The target is a universal stress protein from Nitrosocosmicus: MSEEISKIMVGIDGSEASIKAVRKVLDMAKKYSAEVIAIHISLIPYYLRRLPQSGWEELRAYDDEQMKIWLKNIMIEANEKNIHFKALVKETTSSIVNEIIRSADAENIDLIVLGSTGKSRLDRMLVGSVAQGVMTNAKCSVLVVR

The starting design is a 74-residue minibinder: MKYFDRLSPAIQRALTQLVRLAKEYLRLALTLEISDPRAQRVLREFDRLFDEVKRIATPEELNIVKANVLDAAR

Modelled complex:
């Protein structure tokens, strides 16, 4: 475990839970003088291989539009608070959880922060499947914001 | 679903199941690698059903099916 919190990764998907997580991270980063990396992972489901590549491009364009709004708002707030901020947008055809963990490892993240639930409200658990998977498998500390 | 009424009953039934399988795969892909047996089972059933649609659907029906399957990923 790191000696101090200097690099925080926060997952974003536009859900209310992820917005709460971002606000918590910005407050922490200001307090600890930590760098913030916001990550969004676009899932390109493997069954789409049956469709022309234009279908994949349309899905990417949709996801990119949603992300522009979220990133712009986060960046404005981070700049107002003098927080060093970076955004990562990744695509995966596989596990969302594993892509978050691989990215956190690659960026030497001290703390991963996630909302308790994502965009989907498919289950009634207090902590969604992505947050649970990351807590179980991450090598660094994980904070789930309710 | 877009243009569902233009589909024959057989294609309507197949599309309903394709969308169900697509949504199930999206849920599994939150945590599971594509190699997981549960993910593979859903993908195999999707492929089998999609191949059936390709065999029996008119070109218009196939385009409607493709559009609705893509929408399921959003």
């Amino acid at each position: 475990m790191s000696e101090e919190i200097s690099k925080i990764m926060v997952g974003i998907d536009g859900s209310e839970a992820s917005i709460k997580a971002v606000r918590k991270v910005l407050d922490m980063a200001k307090k600890y003088s930590a760098e913030v990396i916001a990550i969004h992972i676009s899932l390109i489901p493997y069954y789409l291989r049956r469709l022309p590549q234009s279908g994949w491009e349309e899905l990417r364009a949709y996801d990119d539009e949603q992300m522009k709004i979220w990133l712009k708002n986060i960046m404005i707030e981070a700049n107002e608070k003098n927080i060093h901020f970076k955004a990562l947008v990744k695509e995966t055809t596989s596990s969302i959880v594993n892509e978050i963990i691989r990215s956190a490892d690659a960026e030497n993240i001290d703390l991963i922060v996630l909302g308790s639930t994502g965009k989907s409200r498919l289950d009634r658990m207090l902590v969604g499947s992505v947050a649970q998977g990351v807590m179980t498998n991450a090598k660094c500390s994980v904070l789930v914001v309710r | 679903m877009k243009y569902f009424d233009r589909l024959s009953p057989a294609i309507q039934r197949a599309l309903t199941q394709l969308v169900r399988l697509a949504k199930e795969y999206l849920r599994l892909a939150l945590t599971l690698e594509i190699s997981d047996p549960r993910a593979q089972r859903v993908l195999r059933e999707f492929d089998r059903l999609f191949d059936e649609v390709k065999r029996i659907a008119t070109p218009e029906e196939l385009n409607i099916v493709k559009a609705n399957v893509l929408d399921a990923a959003r």

The site centers on the target's loop residue P45 and the helical stretch from Y46 to R50. The binder's first helix crosses P45 and ends at target residues T93 to N98, its second faces Y47 and R50, and its third reaches L51 to Y62. All structures here come from models, and all effects on binding are predicted from them rather than measured.

The first step is L30M. Near the end of the binder's first helix, L30 rests against target V130 and forms backbone hydrogen bonds with I96 and V97. Computed binding is essentially unchanged. Methionine keeps these contacts and also leans on I96, to no evident benefit, so leucine stays.

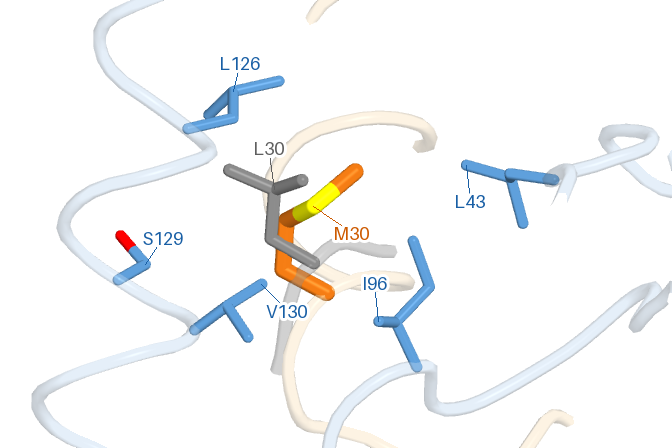
L30M near target I96 and V130, with the old side chain gray, the new one orange and target residues blue. Throughout, dashed lines are the polar contacts of just the one model drawn; the text counts only contacts that most of the models share.

L30I/V69I revisits that leucine and also replaces V69, which meets target Y47 from the third helix. The modelled interface improves. I30 adds contact with target S129, and I69 stays against Y47. Either isoleucine might fit more snugly, and both enter the working design, the basis for subsequent replacements.

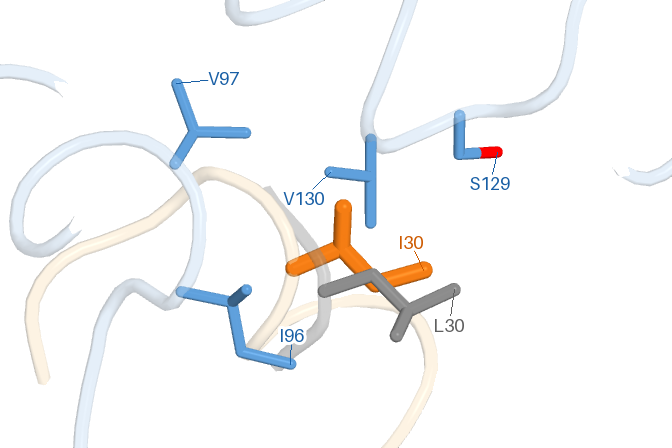
L30I beside target I96, V97, S129 and V130.

In I34E/A73V, the binder's loop residue I34 starts against target Y46, and A73 in the third helix against P45 and L59. Predicted affinity falls sharply. The variant cannot be placed reliably on the target, so its contacts offer no explanation, and it is dropped.

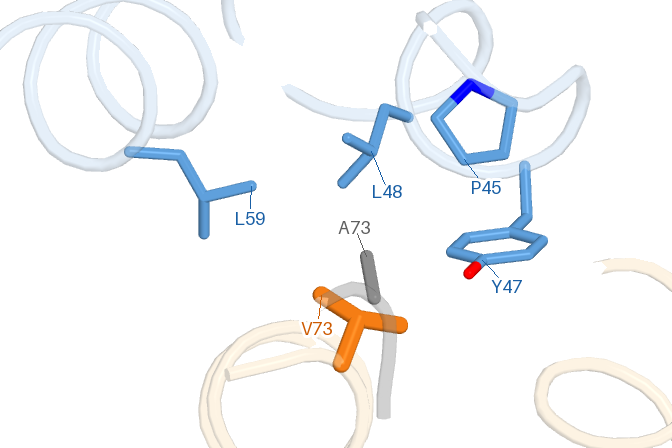
A73V with target P45, Y47, L48 and L59.

D51Y/A73V pairs the same valine with replacement of D51, a second-helix residue in a salt bridge with target R50. It underperforms badly in silico, again without a trustworthy binding arrangement. The shared valine is suspect, since a branched side chain could crowd the space that alanine occupies, but losing the salt bridge may also matter.

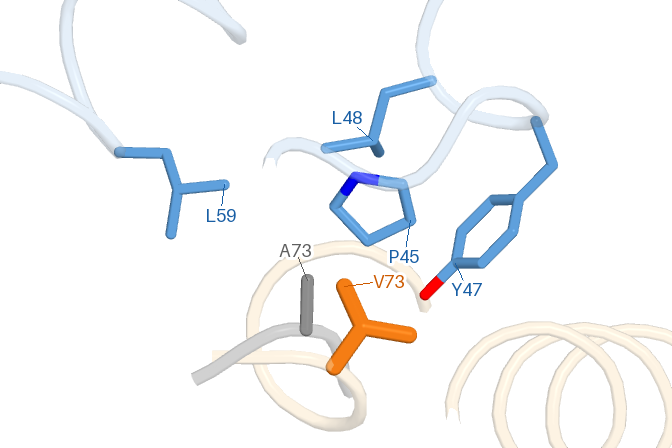
A73V near target P45, Y47, L48 and L59, with the variant superimposed on the earlier design's pose.

A29F enlarges a first-helix alanine that touches target L43 and bonds to the I96 backbone. Computed binding goes down steeply. The ring keeps those contacts and adds target T92, T93 and S94. A rigid, bulky hydrophobe probably fits this polar stretch poorly, however much of it the ring touches.

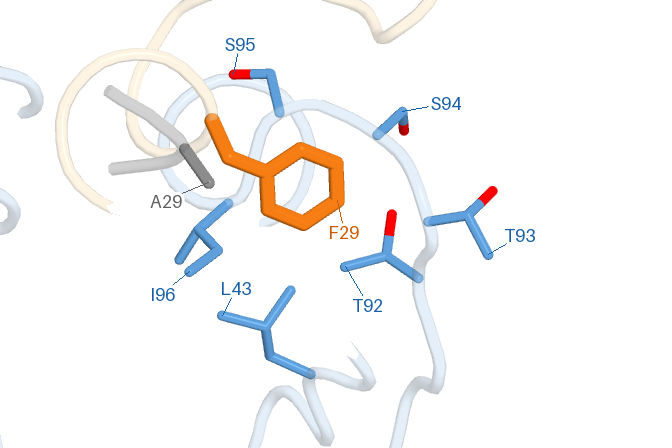
A29F among target L43 and T92 to I96.

A29K/I34D/K66Y changes that alanine again, along with I34, which touches target Y46 and bonds through its backbone to S94, and K66, a third-helix residue against L51 and P52. The combination is predicted to boost binding. K29 retains the alanine's contacts and hydrogen-bonds to the target's T93 backbone, D34 only grazes Y46 and T93, and Y66 covers L51 and P52. Binder Y25 shifts its hydrogen bond from the target's T93 backbone to that of Y46. A slender, polar-tipped lysine may suit the loop where a ring does not, although the credit cannot be divided here. All three replacements are kept.

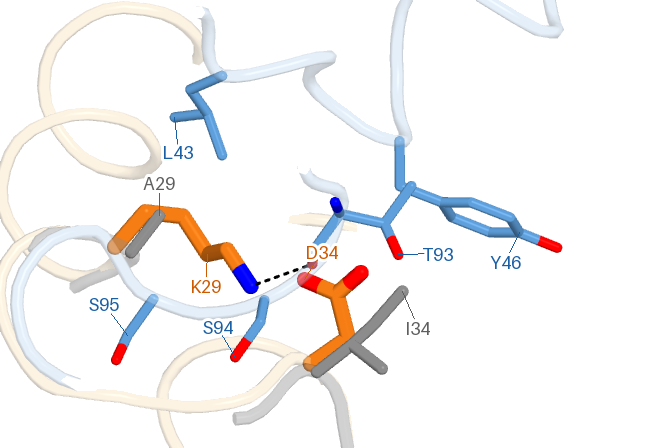
A29K and I34D near target L43, Y46 and T93 to S95.

A39V alters a second-helix residue with no lasting contact with the target. Predicted affinity rises, and valine joins the working design. It has no persistent target contact either, so the interface does not explain the gain; better packing within the binder is one possibility.

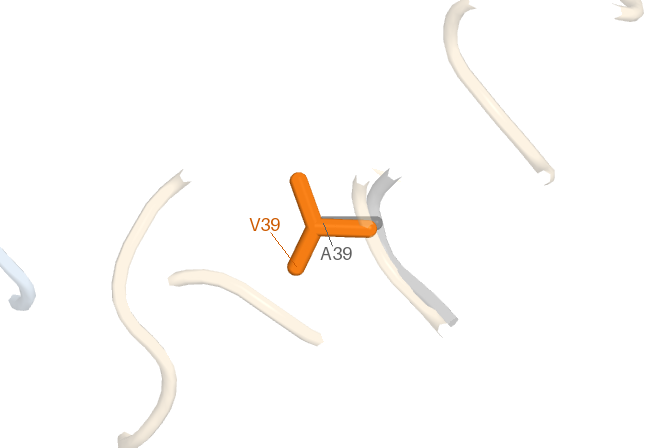
A39V, with no target residue close enough to show.

Next comes Y25W/L26I/A73R. In the first helix, Y25 spans target P45, Y46 and Y47 and bonds to the Y46 backbone, while L26 touches P45. A73 now rests on L59. The modelled interface deteriorates greatly. W25 loses Y47 and the hydrogen bond, I26 merely brushes target L43, and binder D47 loses its salt bridge to target R49. R73 forms a new one with target D63, which apparently cannot offset the disturbance around P45 and Y47.

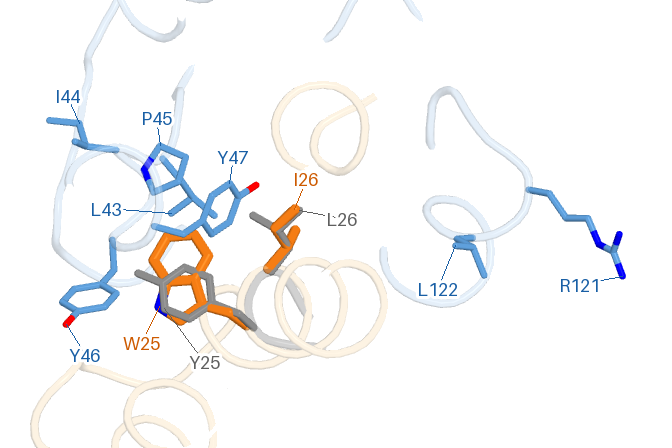
Y25W and L26I beside target L43 to Y47, R121 and L122.

A22S/L26W replaces two first-helix residues, A22 against target Y47 and L26 against P45. The pair underperforms in silico. S22 still meets Y47, and W26 hydrogen-bonds to it while touching target L43 and P45, but the binder's own L43 loses contact with Y47. The large indole may disturb the fit around that tyrosine, or serine may be too polar a neighbor.

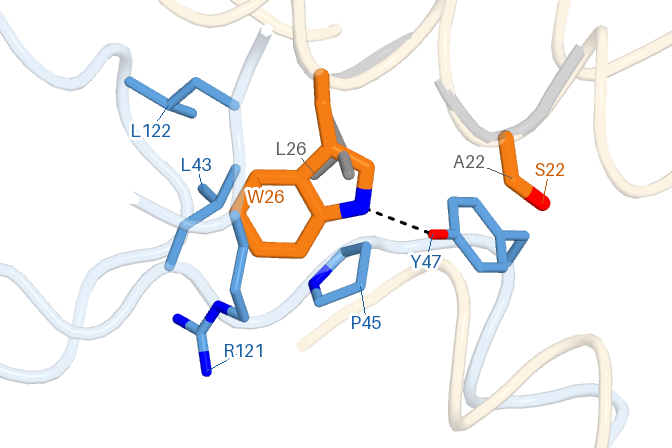
L26W and A22S near target L43, P45, Y47, R121 and L122.

E33T/Y66I/A73M touches separate parts of the interface. Binder loop residue E33 hydrogen-bonds to target S94, N98 and the S95 backbone, Y66 covers L51 and P52, and A73 meets L59. Computed binding drops substantially. T33 makes none of those hydrogen bonds, I66 retains only P52, and M73 trades L59 for L48. Binder L26 and I69 also lose their contacts with target P45 and Y47, respectively. Any of these losses could contribute.

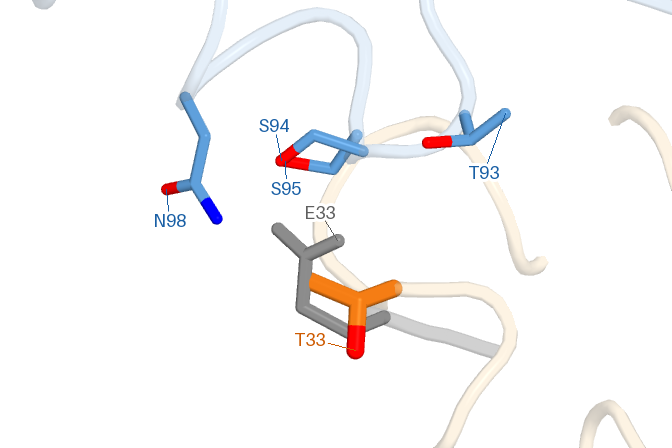
E33T beside target T93, S94, S95 and N98.

In Q17R/D34I/L70R, first-helix Q17 has no regular target partner, D34 skims target Y46 and T93, and third-helix L70 lies against L48, G55 and E58. The set is predicted to diminish binding greatly. R17 finds no partner either, and I34 settles against Y46. R70 gives up the leucine's contacts for target L51 and a hydrogen bond to the Q53 backbone. Losing the nonpolar contact with L48 is a plausible cost, though it is not tested alone.

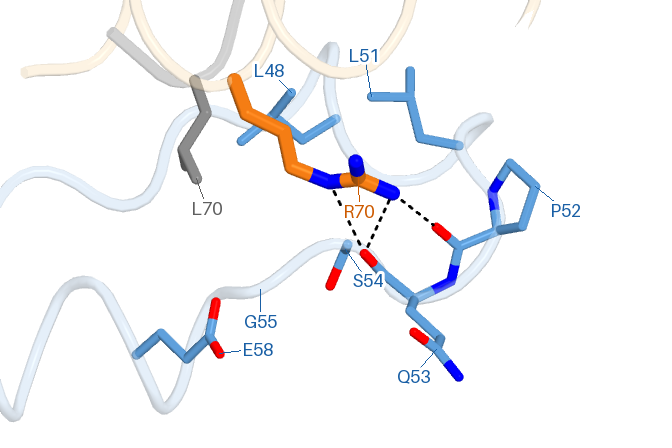
L70R near target L48, L51 to G55 and E58.

K29P/D34M replaces the same lightly engaged aspartate and the lysine that touches target L43 and bonds to the T93 and I96 backbones. Predicted affinity falls a long way. M34 meets target Y46, but P29 has no sustained target contact, and binder I30 loses its backbone bonds to I96 and V97. Proline lacks an amide hydrogen and tends to distort helices, so it probably misaligns this helix end.

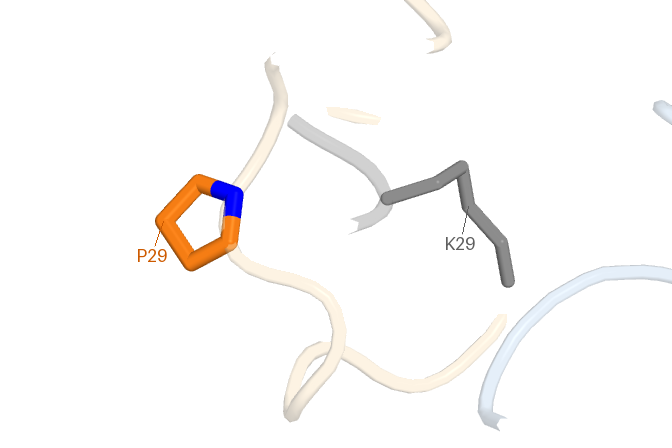
K29P, with the old binder superimposed on the new pose and no target residue close enough to show.

K29A/F46L returns that lysine to alanine and shrinks second-helix F46, which lies against target Y47. The modelled interface deteriorates. A29 keeps target L43 and the I96 backbone bond, and gains a backbone bond to S95, but loses the one to T93. L46 still reaches Y47. The missing lysine bond, the missing aromatic ring or both may be responsible.

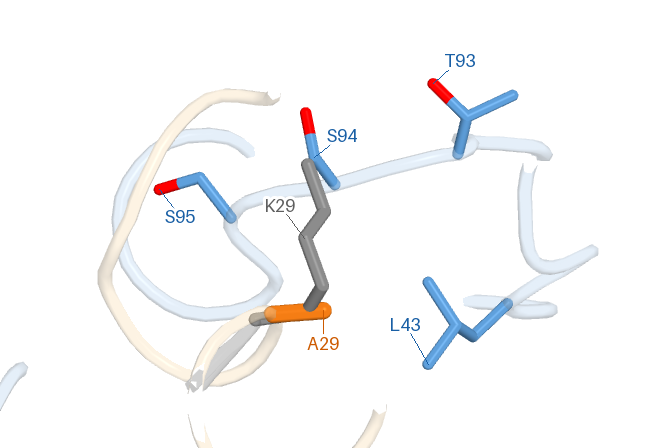
K29A beside target L43 and T93 to S95.

L32M/F46Y/F50T changes binder loop residue L32, which just reaches target S95, together with F46 against Y47 and its second-helix neighbor F50 against R50 and L51. The variant underperforms by a wide margin in silico. The methionine and the new tyrosine keep their predecessors' partners, but T50 no longer reaches L51. Binder L43 loses target Y47, and binder D47 its salt bridge to R49. The second helix seems to sit differently, perhaps because threonine covers less surface and favors helices less.

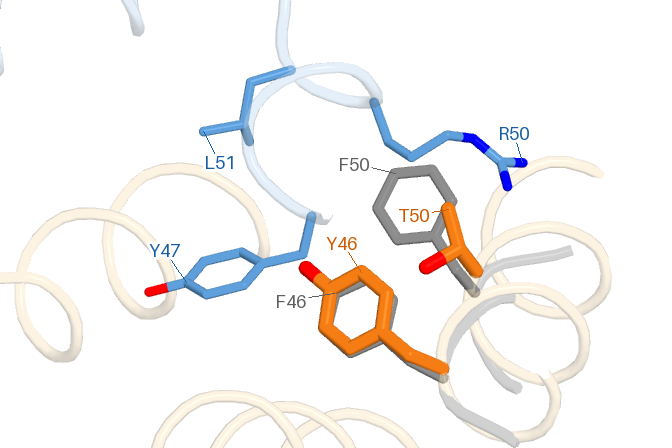
F50T and F46Y facing target Y47, R50 and L51.

D34I alone restores the starting residue where aspartate makes only glancing contact with target Y46 and T93. Computed binding goes down. Isoleucine sits more fully against Y46, so the contacts do not account for the decline. Aspartate may better suit the shape or solvent exposure of the binder's loop, and it is retained.

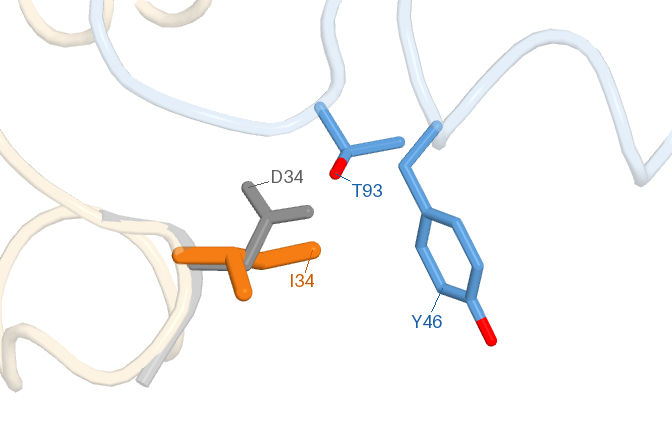
D34I near target Y46 and T93.

I30L is another reversion, at the residue that touches target S129 and V130 and bonds to the I96 and V97 backbones. Predicted affinity holds about level, and isoleucine stays. Leucine preserves the bonds and the V130 contact, while binder T31 takes up S129. This suggests that the earlier gain from L30I/V69I owes more to I69, although the surrounding design has since changed.

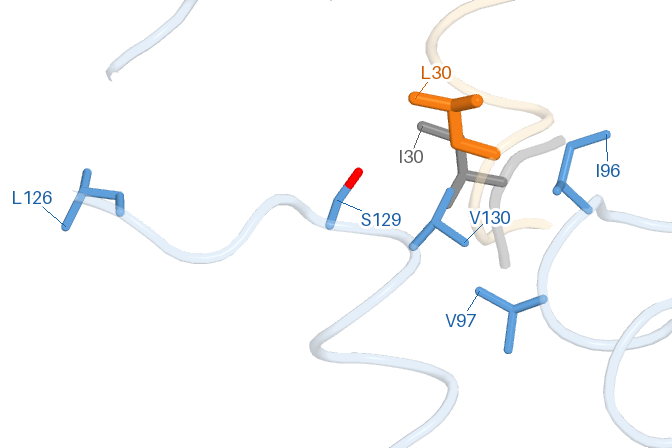
I30L beside target I96, V97, L126, S129 and V130.

E33D/F50L/P59R shortens the glutamate bonded to target S94, S95 and N98, reduces the ring against R50 and L51, and replaces a third-helix proline that stays clear of the target. It is predicted to diminish binding. D33 touches S94 without the hydrogen bonds, L50 retains only R50, and R59 gains no stable partner. Binder K54 bonds to the target's R50 backbone but brings like charges together. Lost reach at 33 and 50 is a reasonable explanation.

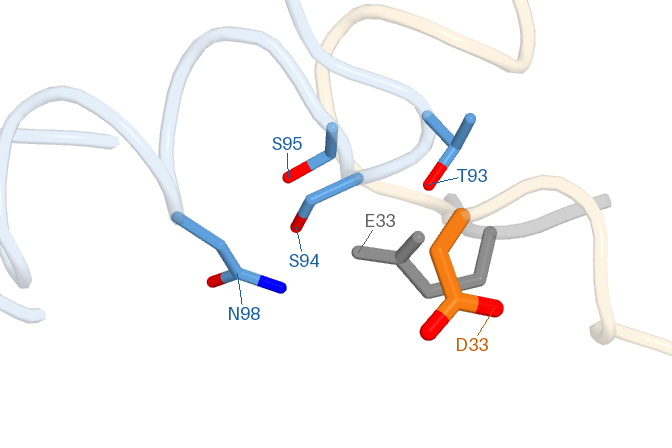
E33D near target T93, S94, S95 and N98.

L26Y/E33D/F50L combines the same two shortenings with replacement of the leucine against target P45. The modelled interface deteriorates severely. Y26 leaves P45 for target L43, I96, L122 and L126. D33 keeps the S94 and S95 bonds this time but misses N98, and L50 scarcely reaches R50. Binder Y25 loses its bond to target Y46, and binder D47 its bridge to R49. The larger drop suggests that a ring at 26 shifts the binder unfavorably, although the two steps also differ at 59.

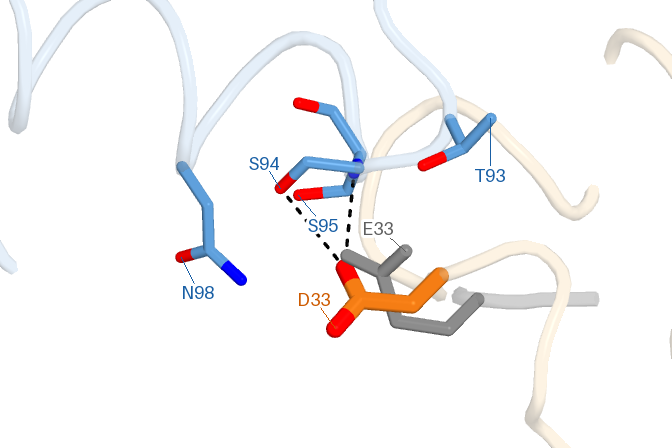
E33D in the L26Y/E33D/F50L variant, beside target T93, S94, S95 and N98.

The best design overall carries A29K/L30I/I34D/A39V/K66Y/V69I. It far outperforms the starting design in silico, and its interface is modelled with confidence. Its sequence is: MKYFDRLSPAIQRALTQLVRLAKEYLRLKITLEDSDPRVQRVLREFDRLFDEVKRIATPEELNIVYANILDAAR

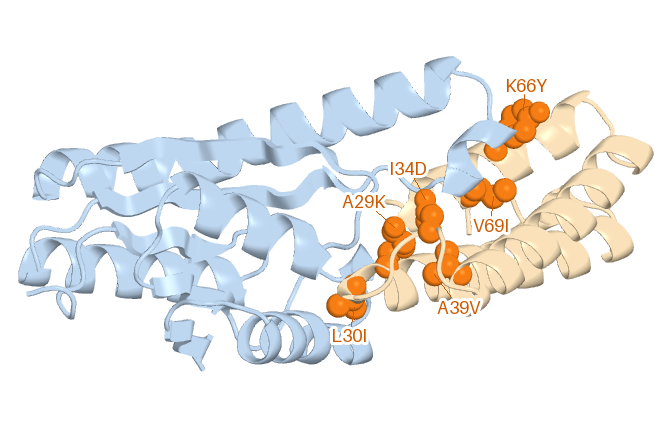
The final complex, with the target pale blue, the binder pale orange and side chains that differ from the start as orange spheres.

The predictions favor a close, largely nonpolar fit around target P45 to Y47, supplied by binder A22, Y25, L26, L43, F46 and I69, with Y25 also bonding to the Y46 backbone. Binder F50 and Y66 cover target L51 with aromatic rings, and L70 meets L48. Complementary charges border this patch: binder D47 and D51 face target arginines, and binder R74 pairs with target E58.

At the other end, the models favor intact backbone bonds from binder positions 29 and 30 to target I96 and V97. Lysine at 29 reaches T93, and glutamate at 33 is long enough for N98. Position 30 accepts leucine, isoleucine or methionine. Aspartate at 34 and valine at 39 are preferred despite little or no target contact.

The clearest things to avoid are phenylalanine at 29 and isoleucine at 34, each predicted to weaken binding on its own. Evidence from combined replacements also argues against proline at 29, rings at 26, shorter side chains at 33 and 50, arginine at 70 and anything larger than alanine at 73. Against this target, an added contact often comes with no gain in predicted affinity.